# Changing a nanobody against a DUF3775 protein from Thiohalomonas denitrificans

The target was this DUF3775 domain-containing protein: MIELNPDIVRAVIERAREFQAQDSVVFPDEQTIPSDDAEWAMQVVAGHDEDTVLEEGRTLIDDLEPDQQVTLMALMWVGRGDFAPEEWEEALEQGRDLYADNTADILFSTPMVSDYLEEGLAALGYQE

The starting binder was a 112-residue nanobody (VHH): EVQLVESGGGLVQAGGSLRLSCVASGIISLNGAMAWYRQPPGNERDWVATITRFSTVYADSVKGRFTVSRDNAKNTLYLQMNSLEPEDTATYYCWDYDRPIWGQGTLVTVSS

The predicted pose of the binder on its target:
Amino acid sequence: MIELNPDIVRAVIERAREFQAQDSVVFPDEQTIPSDDAEWAMQVVAGHDEDTVLEEGRTLIDDLEPDQQVTLMALMWVGRGDFAPEEWEEALEQGRDLYADNTADILFSTPMVSDYLEEGLAALGYQE
Amino acid sequence: EVQLVESGGGLVQAGGSLRLSCVASGIISLNGAMAWYRQPPGNERDWVATITRFSTVYADSVKGRFTVSRDNAKNTLYLQMNSLEPEDTATYYCWDYDRPIWGQGTLVTVSS
């Protein structure tokens, strides 16, 4: 019984999968990296051009009420196993304590977030 | 084992500056979200700023005065604090959203 339409969560899952499927992460362990480590680190951070997918996902999440954004964070934590499904209210409380109007950027920066959200929905009884 | 170790705190006069560091031991987190939180004496922990792959976001109370940066090669998160006020007195913690652990924090005391 989450206070967020599960179809919205599924839309977030779809956007996250789309974004991460286009995300190419290659970190060579050879000495092809420039000797200026600060320059290399800056170049690696700036490597993505999927602005439309990210912006659609950001808009979708940012348009939600804060308590709905907290629900997304709690679903991720339940799906990741940080909280059992029976601890749903505790997960929501942690989400409220950590809420800072940056939910979209946290979610899209989290590896495997689409799988975590899907597992969270399933754990709370929402199949699909 | 991954641990977060904060440092750089101390006593500073109002209007002064400090630079805090947070070093993650072990694994370099290249794509994770990280944050700074602070806990004023006798109060609950407050969010300060979050840095992600895409952006850095600040609490209104620190915007324009504090800057977060990250050096992934050194596995270090920084908080540059300028124009410090007595209200900034707190223990400062870094947080890694991918590993829900808290360090011991580093104390910042701003005197007038």
């Amino acid at each position: 019984m989450i206070e967020l339409n599960p179809d919205i969560v599924r839309a977030v899952i779809e956007r996250a999968r789309e974004f991460q499927a286009q995300d190419s992460v290659v970190f060579p362990d050879e000495q092809t990296i420039p000797s200026d480590d600060a320059e290399w680190a800056m170049q690696v951070v700036a490597g993505h051009d999927e602005d439309t997918v990210l912006e659609e996902g950001r808009t979708l999440i940012d348009d939600l009420e804060p308590d709905q954004q907290v629900t997304l964070m709690a679903l991720m934590w339940v799906g990741r196993g940080d909280f059992a499904p029976e601890e749903w209210e505790e997960a929501l409380e942690q989400g409220r304590d950590l809420y800072a109007d940056n939910t979209a950027d946290i979610l899209f920066s989290t590896p495997m977030v689409s799988d975590y959200l899907e597992e969270g929905l399933a754990a709370l009884g929402y199949q699909e | 084992e991954v641990q977060l170790v904060e440092s750089g705190g101390g006593l500073v006069q109002a209007g002064g500056s400090l630079r805090l560091s947070c070093v993650a031991s072990g694994i370099i987190s290249l794509n994770g979200a990280m944050a700074w939180y602070r806990q004023p004496p006798g109060n609950e922990r407050d969010w300060v700023a979050t840095i992600t792959r895409f952006s850095t976001v600040y609490a209104d109370s620190v915007k324009g005065r504090f800057t977060v940066s990250r050096d992934n090669a050194k596995n270090t998160l920084y908080l540059q604090m300028n124009s410090l006020e007595p209200e900034d007195t707190a223990t400062y913690y870094c947080w890694d959203y991918d590993r829900p652990i808290w360090g011991q924090g580093t104390l910042v005391t701003v005197s007038s």

The site was mostly helical. The binder's CDR2 set F54 against target F19, L54 and F108, met target D105 with T52 and S55, and formed a salt bridge from R53 to target D23. Binder A33 and Y97 lay against target I106, binder Y37 and W95 against target L98, and binder W47 against target A100.

All structures and binding outcomes here are predictions from modelled interfaces, not measurements. Numbering runs sequentially along each chain rather than by an antibody scheme, and "the template" means the best design at the time of each trial.

## Trial 1: L30I

Adding L30I to the binder was predicted to make binding no different. Neither leucine nor isoleucine at this CDR1 position kept up a contact with the target. Elsewhere, the backbone of binder Y97 gained a hydrogen bond to target W77, with no apparent benefit. The starting design remained the template.

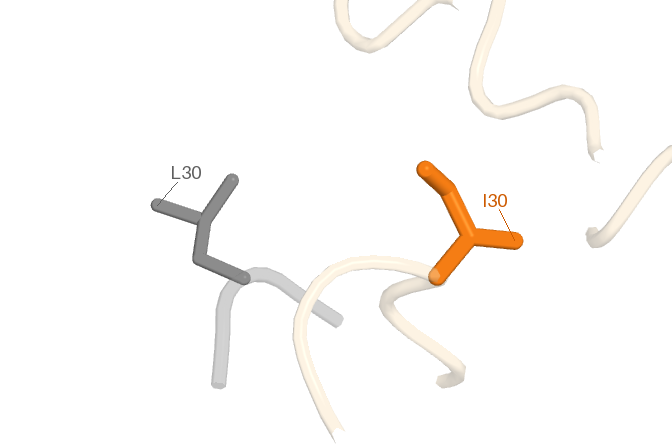
L30I, with the old binder laid onto the new pose, the old side chain gray and the new one orange; target residues, blue in close-ups, are too distant to appear. Dashes in these pictures mark polar contacts in a single prediction; a bond that most other predictions lack is treated as absent in the text.

## Trial 2: R53D

In terms of predicted binding, R53D was an improvement over the template, and it was carried forward. This CDR2 arginine had formed a salt bridge with target D23, whereas the aspartate found no lasting partner. Its binder neighbour F54 gained contact with target S109. The target is rich in acidic residues, so charge alone would not suggest this result. Possibly, releasing the salt bridge let the loop settle better.

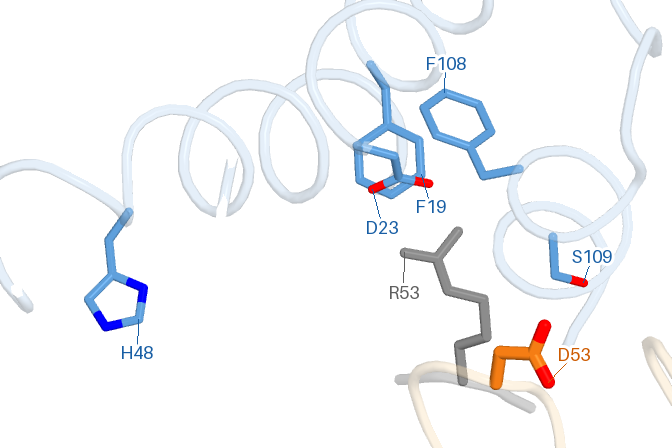
R53D, with target F19, D23, H48, F108 and S109.

## Trial 3: F54W/Y97H

The F54W/Y97H variant was computed to bind far less strongly than the template and was dropped. Binder F54 had rested on target F19 and S109. In CDR3, Y97 had touched target I106 and hydrogen-bonded to target N102, with a further bond from its backbone to target R80. The variant could not be placed reliably on the target. Tryptophan may have been too bulky, but the loss cannot be assigned to either change.

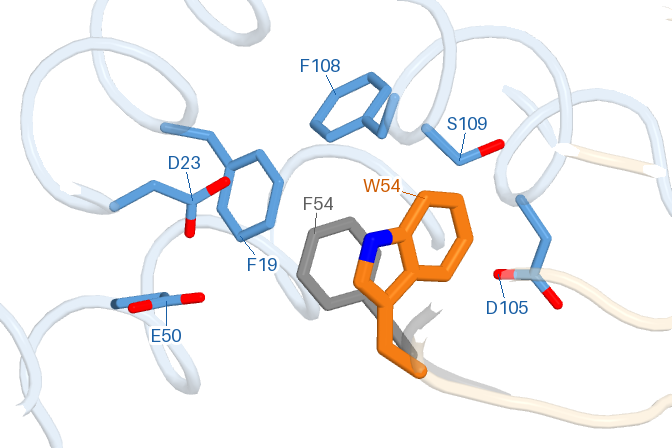
F54W, laid onto the earlier design's pose, with target F19, D105, F108 and S109 among the residues drawn.

## Trial 4: F54R

F54R was expected to make binding much weaker, so the template stood. The CDR2 phenylalanine had lain against target F19 and S109, and with arginine no dependable binding arrangement emerged. A flexible, charged side chain was probably a poor substitute for a nonpolar ring on this largely hydrophobic patch.

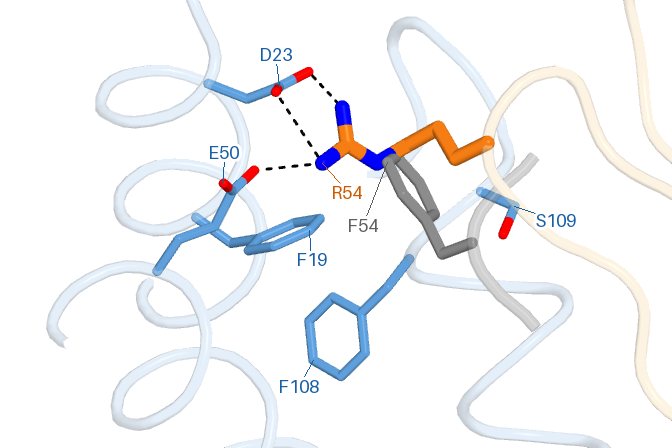
F54R, with target F19, D23, E50, F108 and S109.

## Trial 5: V57L/D98E

V57L/D98E was a large step forward in modelled binding and became the template. In CDR2, valine had only grazed target D101 and D105, while the longer leucine packed against target N102 and D105. In CDR3, D98 had formed a salt bridge with target R80, which the glutamate only brushed. Leucine's extra reach is a tempting explanation, but neither change was tried alone, so the credit belongs to the pair.

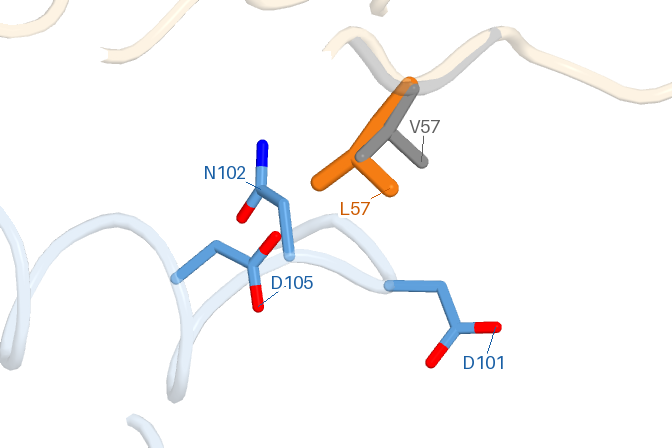
V57L, with the old binder laid onto the new pose, beside target D101, N102 and D105.

## Trial 6: F54M/Y97F

The F54M/Y97F variant was predicted to bind less strongly than the template and was not kept. Methionine touched the same target residues that binder F54 now did: F19, L54, D105, F108 and S109. Binder F97 retained the contact with target I106 and the backbone bond to R80, and added packing against target M73 and L98. Lacking a hydroxyl, however, it lost the hydrogen bond to target N102. The missing polar group, methionine's flexibility, or both could have been responsible.

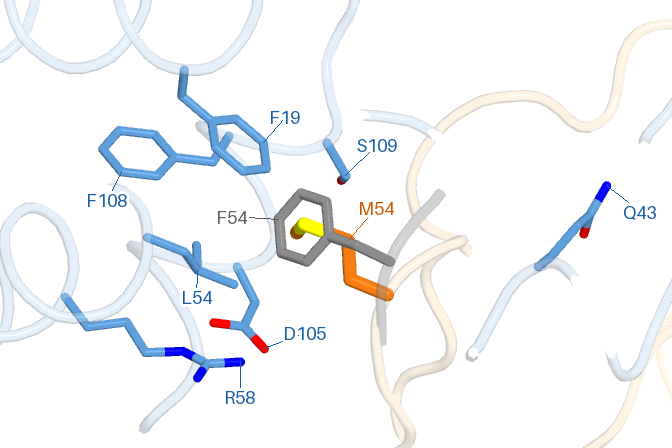
F54M, with target residues including F19, L54, D105, F108 and S109.

## Trial 7: P100L

Adding P100L was computed to make binding tighter, and it joined the template. This CDR3 proline had contacted target D82, and leucine reached target W77 as well. The binder shifted on the target, and its W95 lost contact with target Q94. Hydrophobic packing against the tryptophan ring plausibly drove the gain, though freeing the backbone from proline may also have helped.

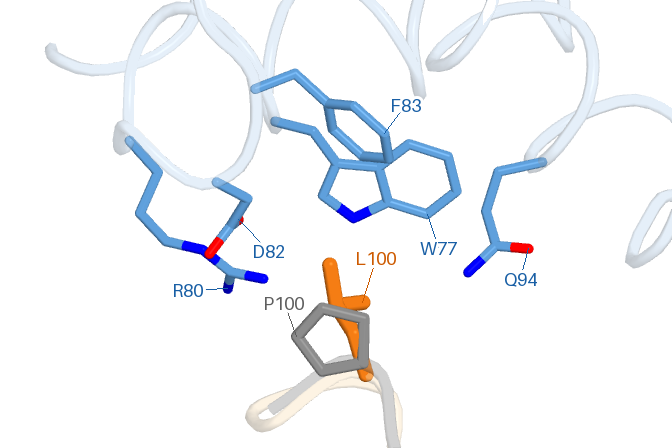
P100L, with target W77, R80, D82, F83 and Q94.

## Trial 8: Y97Q

For predicted binding, Y97Q was neither a gain nor a loss, and the template kept its tyrosine. Glutamine still lay against target I106 but made neither the hydrogen bond to target N102 nor the backbone bond to target R80. Apparently, this CDR3 position could do without both those bonds and an aromatic ring.

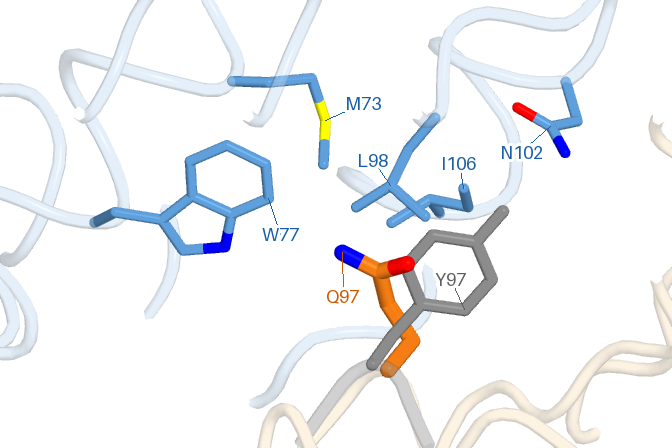
Y97Q, with target M73, W77, L98, N102 and I106.

## Trial 9: L57Y

The L57Y variant was modelled as binding far less strongly than the template and was discarded. Tyrosine preserved leucine's packing against target N102 and D105 and added a hydrogen bond to D105. The binder moved, bringing its A33 against target I106 and its T50 against target N102.

Other CDR2 contacts were lost, however: binder T52 left target S109, binder F54 left target L54, and binder S55 no longer hydrogen-bonded to target D105. The larger ring seems to have won its own bond at the cost of unseating its neighbours.

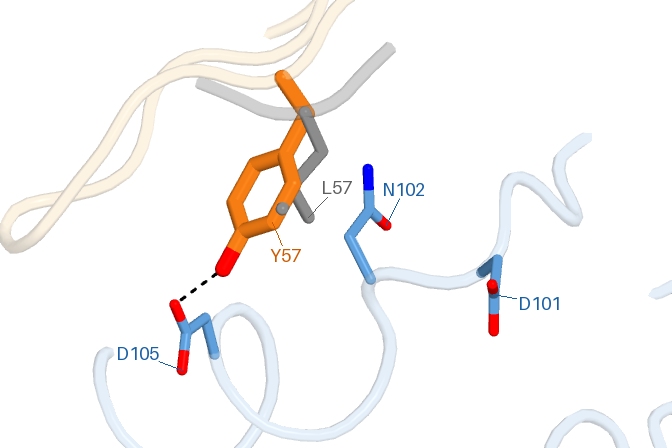
L57Y, with target D101, N102 and D105.

## Trial 10: S55G/Y97L

Introducing S55G/Y97L was predicted to make binding much weaker, and neither change was kept. Glycine removed the CDR2 hydroxyl that had bonded to target D105, while leucine removed the CDR3 hydroxyl that had bonded to target N102. There was no trustworthy complex in which to inspect new contacts. Glycine may also have loosened the loop, but this trial could not separate the two changes.

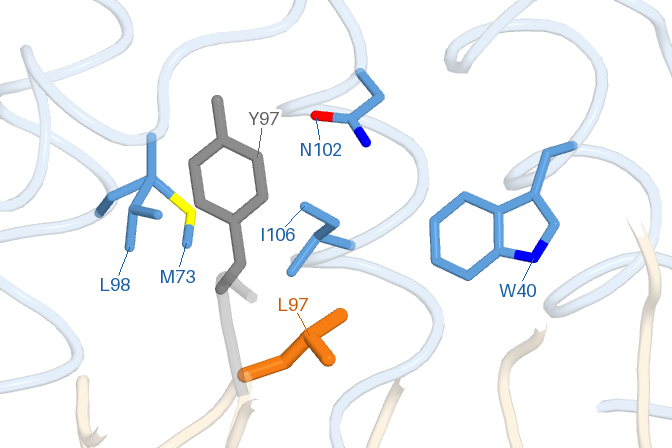
Y97L, with target W40, M73, L98, N102 and I106.

## Trial 11: F54L

In computed binding, F54L came out about level with the template, which retained phenylalanine. The binder's new leucine held on to target F19, F108 and S109 but no longer reached target L54 or D105. A smaller hydrophobic side chain apparently covered enough of the patch.

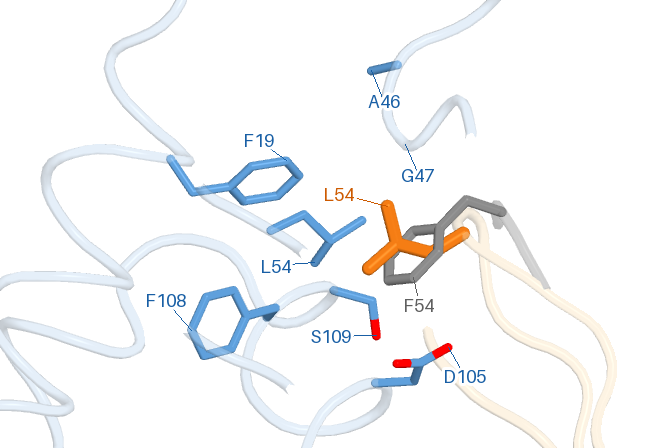
F54L in the binder, with target residues including F19, L54, D105, F108 and S109.

## Trial 12: T52G

The T52G variant was expected to bind far less strongly than the template and was set aside. This CDR2 threonine had nestled against target D105 and S109, whereas glycine made only glancing contact with S109. The binder shifted, and its F54 traded target L54, D105 and F108 for V25 and F27. The small threonine side chain probably helped hold the loop in register against the helix.

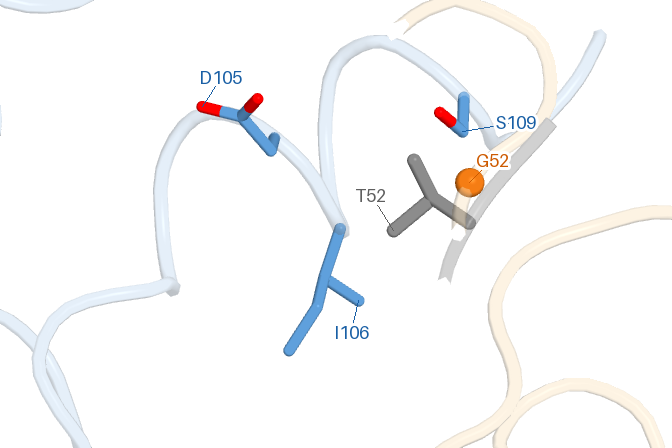
T52G, with target D105, I106 and S109.

## Trial 13: Y97N

Adding Y97N was predicted to leave binding about the same, so the template did not change. Asparagine lost the hydrogen bond to target N102 but kept the packing against target I106 and the backbone bond to target R80. Binder A33 also came into contact with I106. As with glutamine, a smaller, neutral polar residue could stand in for tyrosine.

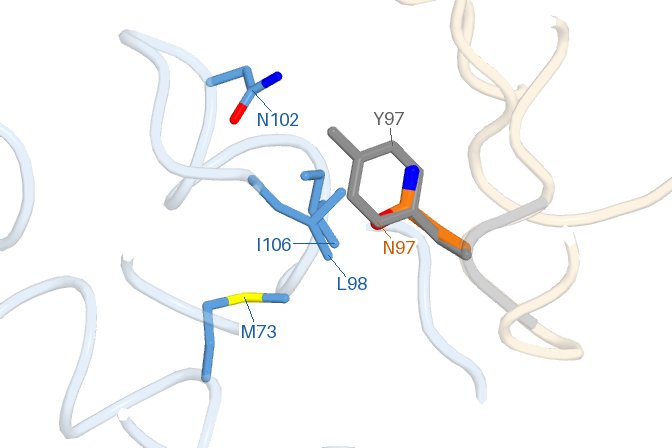
Y97N, with target M73, L98, N102 and I106.

## Trial 14: Y97L

Y97L alone was a step backward in modelled binding and was not adopted. Leucine kept the contact with target I106 and the backbone bond to R80 and lost the bond to N102, just as asparagine had, so the contacts do not explain the difference. Since tyrosine, glutamine and asparagine all fared better, this position may prefer a polar group. The loss was smaller than with S55G/Y97L, suggesting that S55G had added to the damage there.

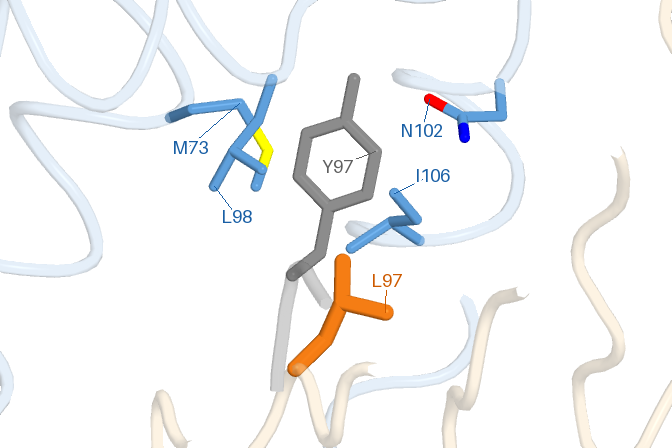
Y97L, with target M73, L98, N102 and I106.

## Trial 15: T50Y

The T50Y variant was computed to bind far less strongly than the template and was rejected. This CDR2 threonine had hydrogen-bonded to target N102, and with tyrosine the binder's placement became uncertain. Both residues carry a hydroxyl, but tyrosine holds it much farther out, on a ring for which there was probably no room.

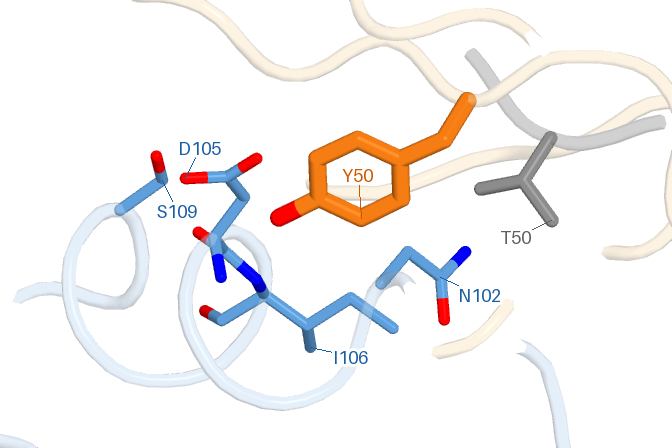
T50Y, with target N102, D105, I106 and S109.

## Trial 16: W95Y

W95Y was expected to make little difference to binding, and tryptophan stayed in the template. Either ring at this CDR3 position lay against target L98. Tyrosine added a hydrogen bond to target Q94 and the binder shifted, for no net gain. Covering L98 may have been what mattered.

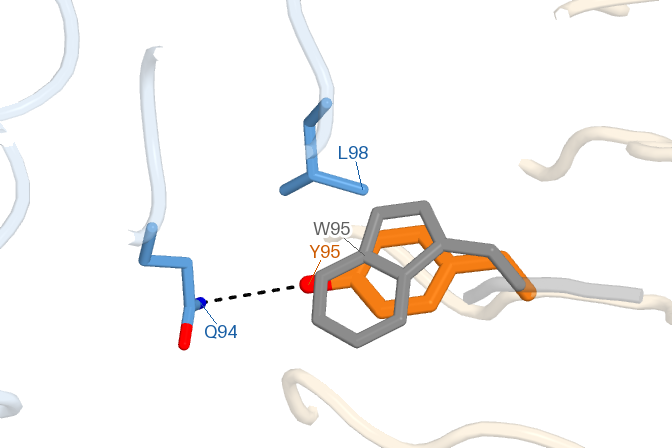
W95Y, with target Q94 and L98.

## Trial 17: T52E

In terms of predicted binding, T52E was a large step backward and was not retained. Binder T52 had fitted against target D105 and S109, but the glutamate variant found no convincing position on the target. A longer, negatively charged side chain would likely crowd this spot and repel D105.

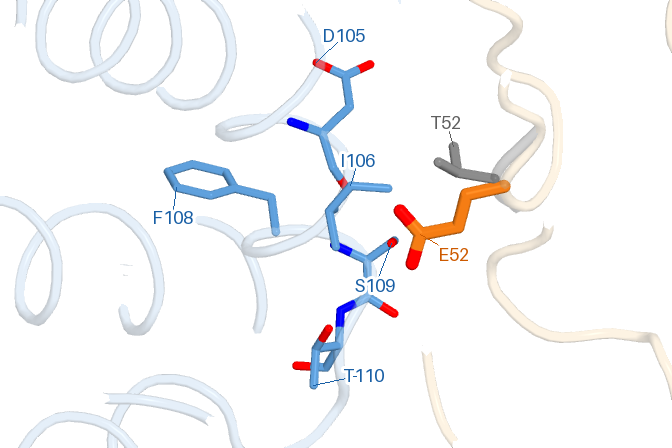
T52E, laid onto the earlier design's pose, with target D105, I106, F108, S109 and T110.

## The best design and what this target wants

The best design was the template from trial 7. It carried R53D/V57L/D98E/P100L, had a confidently modelled interface, and was predicted to bind far better than the start.

Its sequence was: EVQLVESGGGLVQAGGSLRLSCVASGIISLNGAMAWYRQPPGNERDWVATITDFSTLYADSVKGRFTVSRDNAKNTLYLQMNSLEPEDTATYYCWDYERLIWGQGTLVTVSS

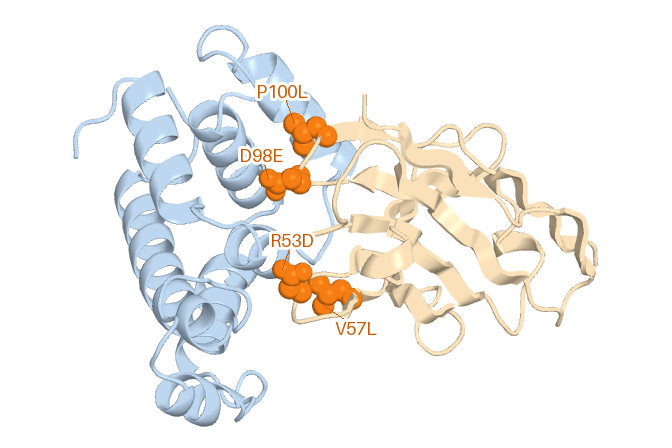
The whole final complex, with the target pale blue, the binder pale orange and the side chains that differ from the start as orange spheres.

The predictions favor a CDR2 fitted closely to the target stretch from N102 to S109. That means small hydroxyl-bearing residues on the binder: T50 bonding to target N102, T52 resting against target D105 and S109, and S55 bonding to D105. Binder position 54 is best given phenylalanine or leucine to cover target F19 and F108. Leucine suits binder position 57, though its gain was seen only together with D98E, and aspartate is favored over arginine at 53.

In CDR3, the predictions favor leucine at 100 against target W77, and tyrosine, glutamine or asparagine at 97 against target I106. Tryptophan or tyrosine serves at binder position 95 to cover target L98. In the best design, framework Y37 and W102 also packed around L98, with Y37 bonding to its backbone, while framework W47 met target A100 and the backbones of binder Y97 and E98 bonded to target R80.

The changes to avoid in the binder, on these predictions, are a bulky ring at 50 or 57, glycine or glutamate at 52, arginine at 54, leucine at 97 and probably glycine at 55. An added hydrogen bond or a preserved salt bridge is no guarantee of better predicted binding here, and keeping CDR2 seated appears to matter more.